Mutations in a minibinder against a Sphingomonadales winged helix-turn-helix transcriptional regulator

The target is a winged helix-turn-helix transcriptional regulator from Sphingomonadales.

Target sequence: MSRSFDDEGYLGKRLQDVLALATQQIAQVHAARGLVMPVEGTSTLHALAPGTRRSLTEIARQLGQSHQLIAQRLQRLVQQGLATKTADPNDGRRSEYQLTSLGVEQWEILDHFMDDVAIVNRRLFEEIGCDLVAALDAMAKALKHQDYRSRFAEQFAPERLPTT

Starting binder sequence: MYSERFEKLISLIASEAYEELEKYAEEIESELSDDDADIFYDFLGDLDLLAEKFKNYSPEEALEKMEKYVREKFGDDFLDLI

The predicted pose of the binder on its target:
């Protein structure tokens, strides 16, 4: 009998499917709100906060993401006219980033959108009877504490070969 | 002639080995102060642009041209640091 994709053995597949669905739906709302950057670049834009000047390493450290990835995202924001890259007046070998006026407008739209998403998600979690963020955090913590290899070893004795 | 790290960075950029480049760049960055790391990533960005600009030169000639540019902009002390 073939196994259904709905069982607990396909947790990874089910998580991936839900993530893909939510990401696709959020991208449509994101665009409808007038945000002009891809969803993947929004955290980088938000980290530039209006009225501040930030270096690449400060942004990467704040977001906990690789410096190469943040460099690529900052380059995209500069290309779109949402940020400027300027030489540090104290050391011309180093660059700083700040929002343009268009970037500030986009930042404000994004900041309000993030608040709205939190409200919508809270109502969604009430509907399904599960605080999904809390559940995901608990699962991640449990897996960091005791990984799957250990959990399999704890649950199952060695298989016994059948005798004839 | 050129530092081993400088030649390796250029080789990784020229071969478009970006996953390996990211890992190697993080190794170098871990040895740097925050200020030097900011400079290092600007330097990598310039190397990427220069590698495209000099893609039709021999590897040795491209290295020479790129080294001259980065010495002028970033200084000898920075090149010795990495």

All structures and effects on binding described here are predicted by computation, not measured.

Variant 1 introduces Lys73Gln in helix 4 of the starting binder, which has no reliable pose from which to read contacts. Predicted affinity falls. The variant cannot be placed confidently either, leaving the drop unexplained.

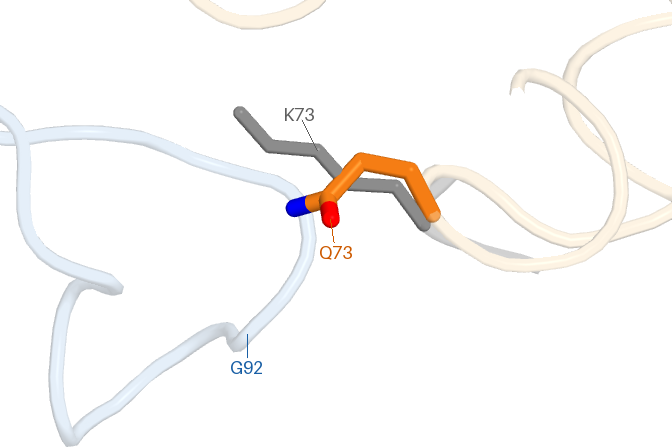
Lys73Gln near target Gly92, with the old binder overlaid on the new pose (old side chain gray, new orange, target residues blue). In every panel, a dashed line is a polar contact in that particular model; the text follows the consensus of the predictions, so the two can differ.

Variant 2 makes Glu22His+Ile39Arg in helices 2 and 3 of the starting binder, where neither residue has established contacts. The pair is predicted to weaken binding. The pose stays uncertain, and the two effects cannot be separated.

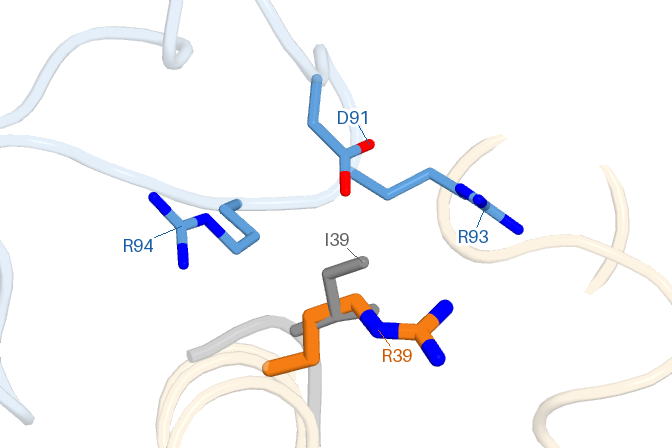
Ile39Arg with target Asp91, Arg93 and Arg94.

In variant 3, Leu44Phe enlarges a hydrophobic helix 3 residue with no known partner. Predicted affinity falls, again without a dependable pose to suggest why.

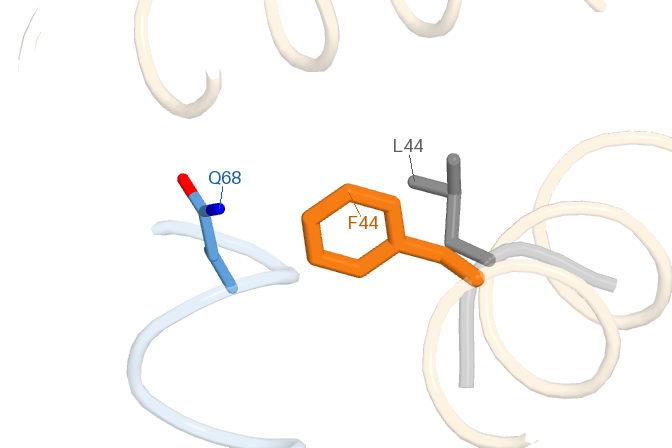
Leu44Phe with target Gln68.

Variant 4 carries Asp35His, replacing a helix 3 aspartate whose contacts are likewise undefined. Predicted affinity rises, and this becomes the best design so far. A confident pose emerges, with His35 hydrogen-bonding to Asp91 in a target loop and packing against that residue and target Arg94. The mutation probably swaps repulsion between two carboxylates for a complementary pairing.

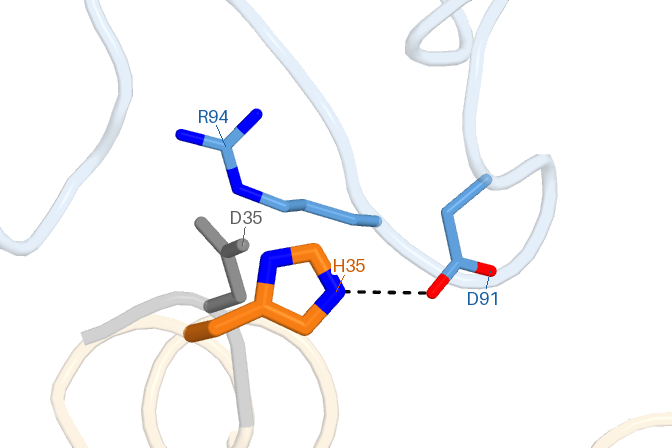
Asp35His with target Asp91 and Arg94.

Variant 5, His35Arg, replaces the histidine that contacts target Asp91 and Arg94. It is predicted to weaken binding, so His35 stays. The arginine packs against both residues and forms a salt bridge with Asp91, but the hydrogen bond is lost. A compact ring may fit better here than a long cation beside target Arg94.

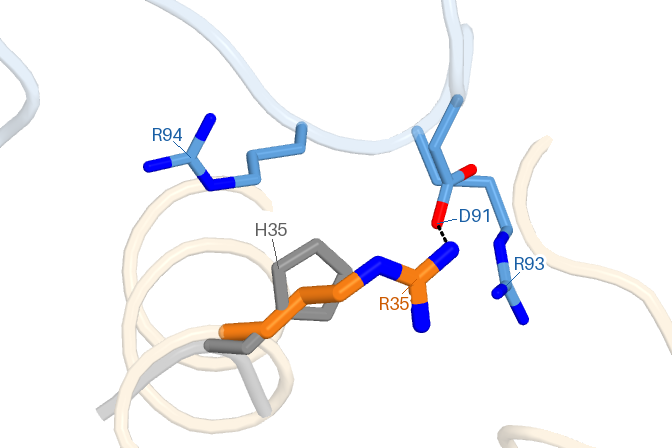
His35Arg with target Asp91, Arg93 and Arg94.

Variant 6 is Asp38His, in helix 3. The aspartate hydrogen-bonds to target Ser55 and Thr57 and to the backbone of Leu56 and Thr57, packs against Thr57 and Arg94, and forms a salt bridge with Arg94. Predicted affinity falls sharply, and the mutation is discarded. The pose becomes unreliable, presumably because a bulkier, largely neutral ring cannot replace a carboxylate with so many partners.

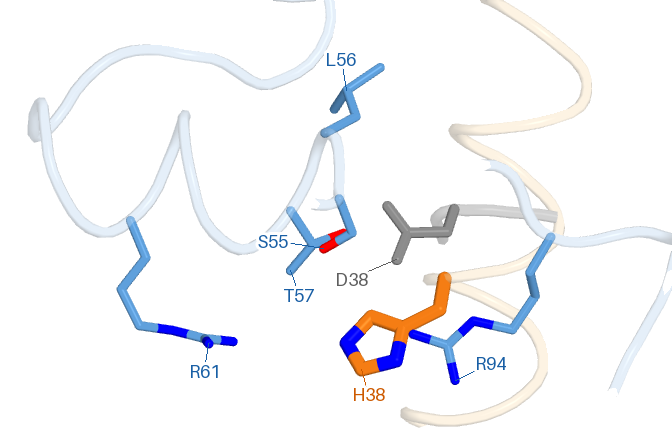
Asp38His with target Ser55, Leu56, Thr57, Arg61 and Arg94.

Variant 7 combines Glu22Tyr+Gly45Glu. Binder Glu22 packs against target Gln68, hydrogen-bonds to it through a backbone atom and also bonds to target Gln72, while Gly45 has no stable partner. The combination is predicted to strengthen binding and becomes the best design so far. Tyr22 packs against both glutamines, keeping the bond to Gln72, and Glu45 forms a salt bridge with Lys85 on a target strand. The broader packing, the new charge pair or both could be responsible.

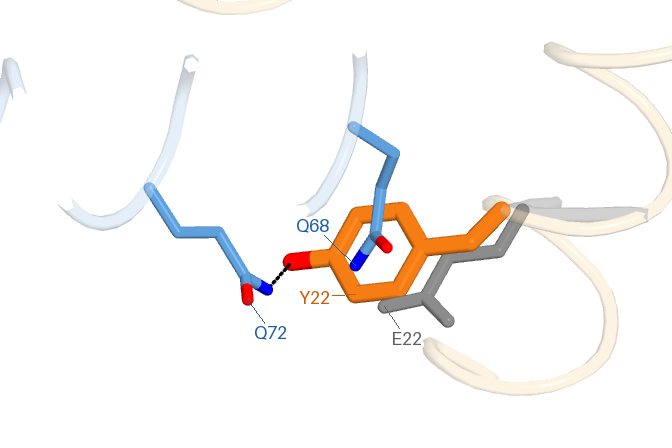
Glu22Tyr with target Gln68 and Gln72.

In variant 8, Glu26Met alters a helix 2 residue that only grazes target Ser66 and Gln68. Predicted affinity falls, and Glu26 is retained. The methionine finds no lasting contact, while binder Asp38 loses its bond to the target Leu56 backbone and its packing on Thr57. This loosening may contribute, though its link to position 26 is unclear.

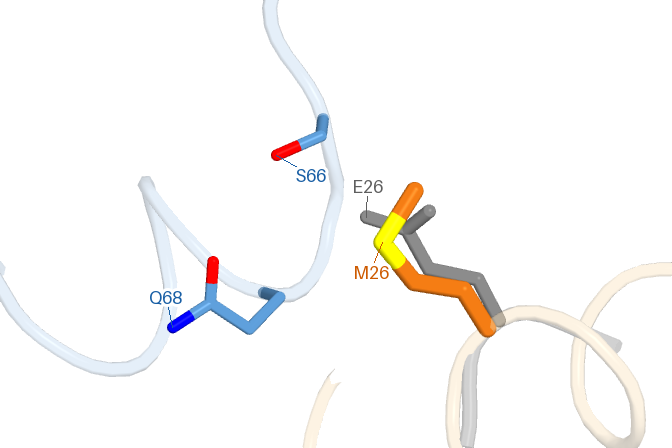
Glu26Met with target Ser66 and Gln68.

Variant 9 makes Asp34Glu+Ile39Val in helix 3. Asp34 rests on target Thr57 and forms a salt bridge with target Arg61, and Ile39 lies against target Arg93 and Arg94. Binding is predicted to weaken, so neither is kept. Both replacements preserve their contacts, Glu34 adds a hydrogen bond to Thr57, and binder Asp42 gains packing on Arg94. The contacts therefore do not account for the decline.

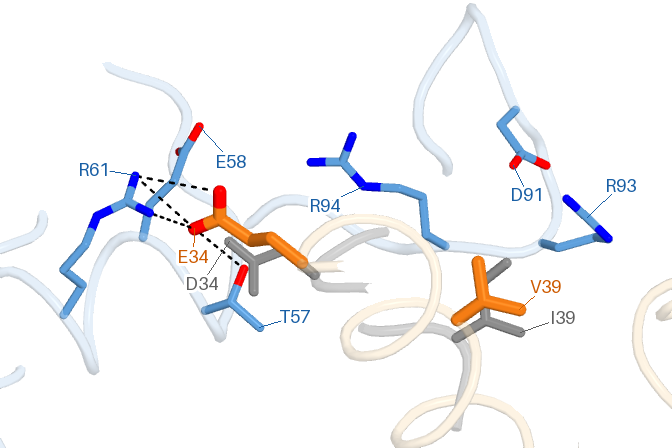
Asp34Glu+Ile39Val with target Thr57, Glu58, Arg61, Asp91, Arg93 and Arg94.

Variant 10, Asp38Ser, shortens the residue linking target Ser55, Leu56, Thr57 and Arg94. Predicted affinity falls steeply, and Asp38 stays. No trustworthy pose remains. Since a smaller side chain fares poorly just as a larger one does, the carboxylate's charge and geometry probably matter more than size alone.

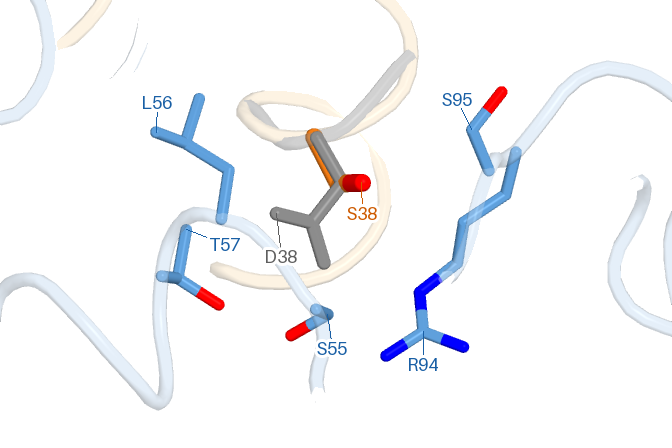
Asp38Ser overlaid on the earlier design's pose, with target Ser55, Leu56, Thr57, Arg94 and Ser95.

Variant 11 carries Glu29Gln+Asp34His+Asp38Asn+Asp42Gly. Glu29, in helix 2, packs against and hydrogen-bonds to target His67, while Asp34 and Asp38 pair with target Arg61 and Arg94 and both contact Thr57. Asp42 forms a salt bridge with target Lys85 and bonds to the side chain and backbone of target Ser95. The set is predicted to weaken binding greatly and is dropped. The pose is no longer dependable. Losing Asp38 might suffice, but removing several acids from a largely basic surface prevents blaming any one mutation.

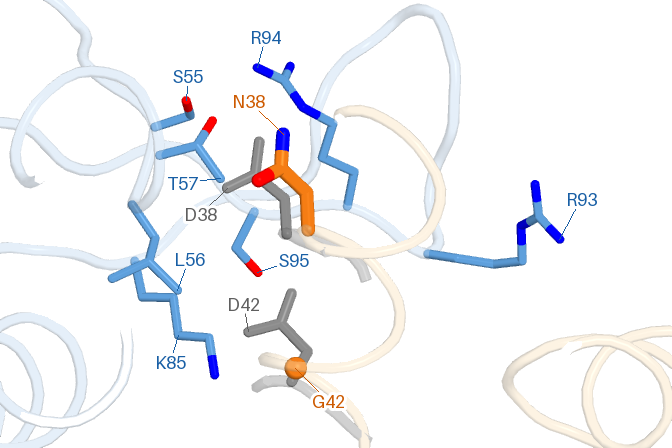
Asp38Asn+Asp42Gly overlaid on the earlier design's pose, with target Ser55, Leu56, Thr57, Lys85, Arg93, Arg94 and Ser95.

Variant 12 is Ser11Lys+Tyr24Leu+Asp42Asn+Phe74Tyr. Ser11 and Tyr24, in helices 1 and 2, make no persistent target contact. Asp42 engages target Lys85 and Ser95, and Phe74, in helix 4, packs against target Arg93 with a backbone hydrogen bond. Predicted affinity rises, and all four mutations enter the best design so far. Asn42 hydrogen-bonds to Lys85, Ser95 and the Arg93 backbone, perhaps because an amide can donate as well as accept. Tyr74 keeps the phenylalanine's contacts, and Lys11 and Leu24 gain none. The improvement cannot be assigned to one mutation, and it comes although binder Asp38 loses its Leu56 backbone bond and Thr57 packing.

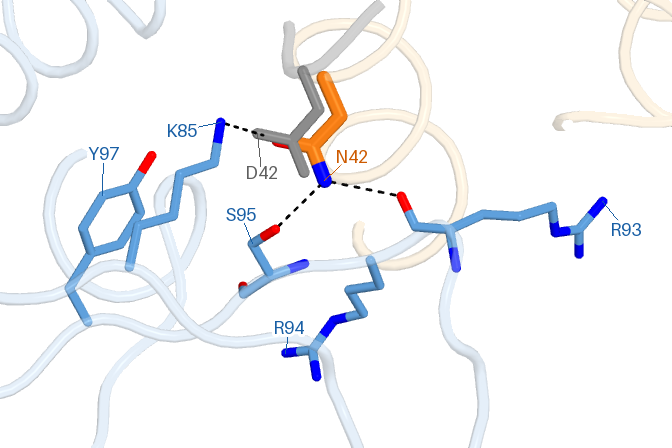
Asp42Asn with target Lys85, Arg93, Arg94, Ser95 and Tyr97.

Variant 13 makes Tyr22Trp+Glu26Asp. At this stage Tyr22 packs against target Gln68, and Glu26 brushes target Ser66. Predicted affinity is essentially unchanged, and the pair is not adopted. Trp22 also rests on Gln68, while Asp26 has no regular partner, suggesting that either ring can cover the glutamine.

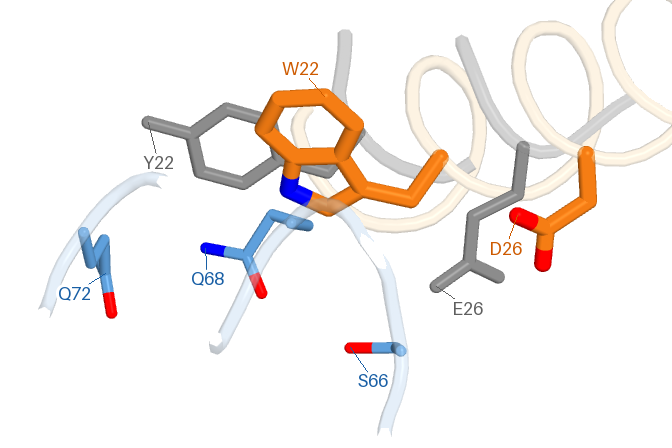
Tyr22Trp+Glu26Asp with target Ser66, Gln68 and Gln72.

Variant 14 combines Tyr22Arg+Glu29Met+Ala37Ser+Tyr74Arg. The tyrosines lie against target Gln68 and Arg93, respectively, Glu29 bonds to target His67, and Ala37, in helix 3, lightly touches target Thr57 and His67. Predicted affinity falls by a large margin, and none is kept. Both arginines make only glancing contact, and Met29 packs on His67 without bonding to it. Binder Ile39 loses its packing on target Arg94, and Asn42 its bonds to target Lys85 and Ser95. There are gains too: Ser37 and the Met29 backbone bond to target Arg61, Ser37 packs on Thr57, binder Glu26 bonds to the His67 backbone, and binder Tyr41 reaches target Ala71. Lost aromatic packing and added positive charge may outweigh these.

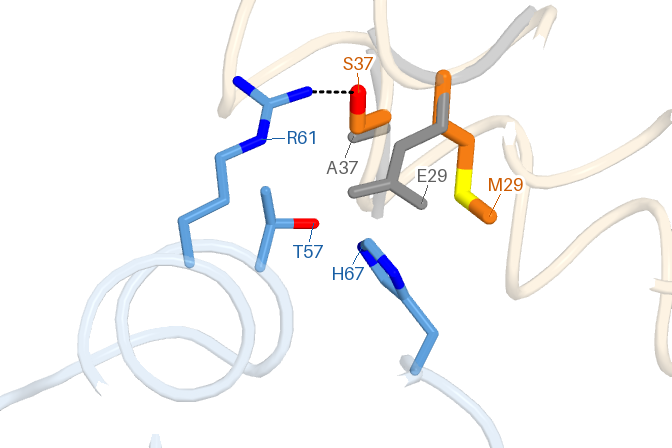
Glu29Met+Ala37Ser with target Thr57, Arg61 and His67, the old binder overlaid on the new pose.

Variant 15, Ala37Ile, enlarges the alanine that just reaches target Thr57 and His67. It is predicted to strengthen binding and becomes the best design so far. Ile37 packs against both residues, binder Asp38 recovers its Leu56 backbone bond and Thr57 packing, and binder Tyr41 gains contact with target Ala71. The branched hydrophobic side chain likely fills a gap and steadies helix 3.

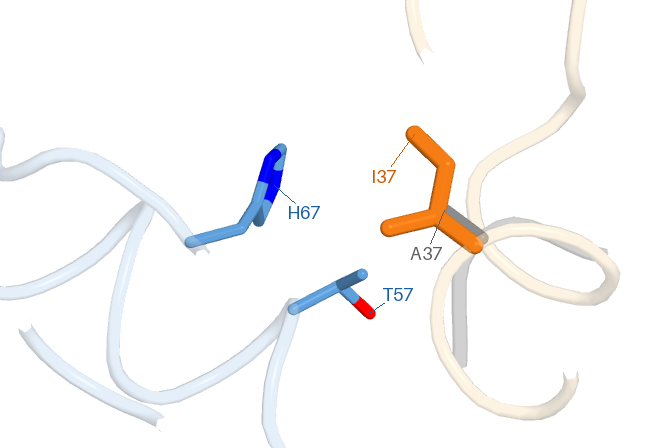
Ala37Ile with target Thr57 and His67.

Variant 16 carries Ile10Ala+Asp77Glu, in helices 1 and 5, where neither residue consistently touches the target. Predicted affinity stays about level, and the pair is not retained. Both replacements also lack stable contacts, consistent with their neutral effect.

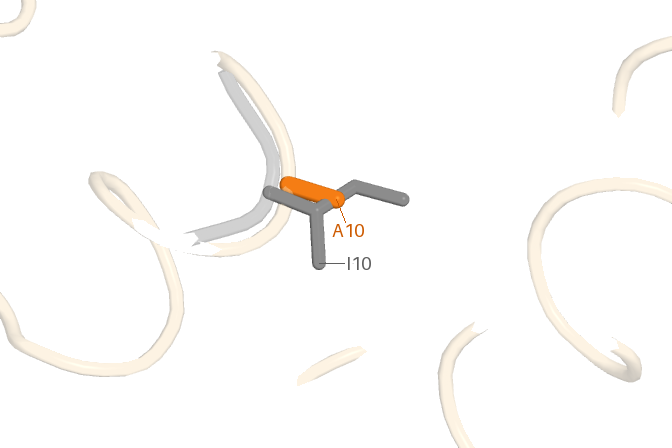
Ile10Ala, with no target residue near enough to show.

The best design overall is variant 15, which carries Ser11Lys+Glu22Tyr+Tyr24Leu+Asp35His+Ala37Ile+Asp42Asn+Gly45Glu+Phe74Tyr. It has a confident modelled interface and is predicted to bind far more strongly than the starting binder.

Final binder sequence: MYSERFEKLIKLIASEAYEELYKLAEEIESELSDHDIDIFYNFLEDLDLLAEKFKNYSPEEALEKMEKYVREKYGDDFLDLI

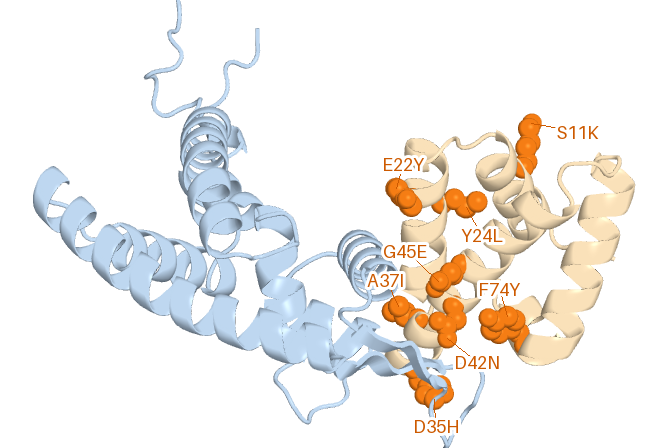
The final complex, with the target pale blue, the binder pale orange and the mutated side chains as orange spheres.

The predictions favor an interface built on binder helix 3 and anchored by Asp38, whose carboxylate joins target Ser55, Leu56, Thr57 and Arg94. Acids at binder positions 34 and 45 pair with target Arg61 and Lys85, His35 meets target Asp91, and an amide at position 42 suits target Lys85, Ser95 and the Arg93 backbone. Hydrophobic bulk supports these polar contacts, with Ile37 on target Thr57 and His67, Ile39 on target Arg93 and Arg94, and Tyr41 across target Leu56, His67, Gln68 and Ala71. On the flanks, the models favor aromatic rings at binder positions 22 and 74, against target Gln68 and Arg93, and retain Glu29 at target His67.

The predictions argue most strongly against replacing Asp38. They also disfavor aspartate or arginine at position 35, methionine at 26 and, less certainly because those mutations came in groups, arginine at 22, 39 or 74.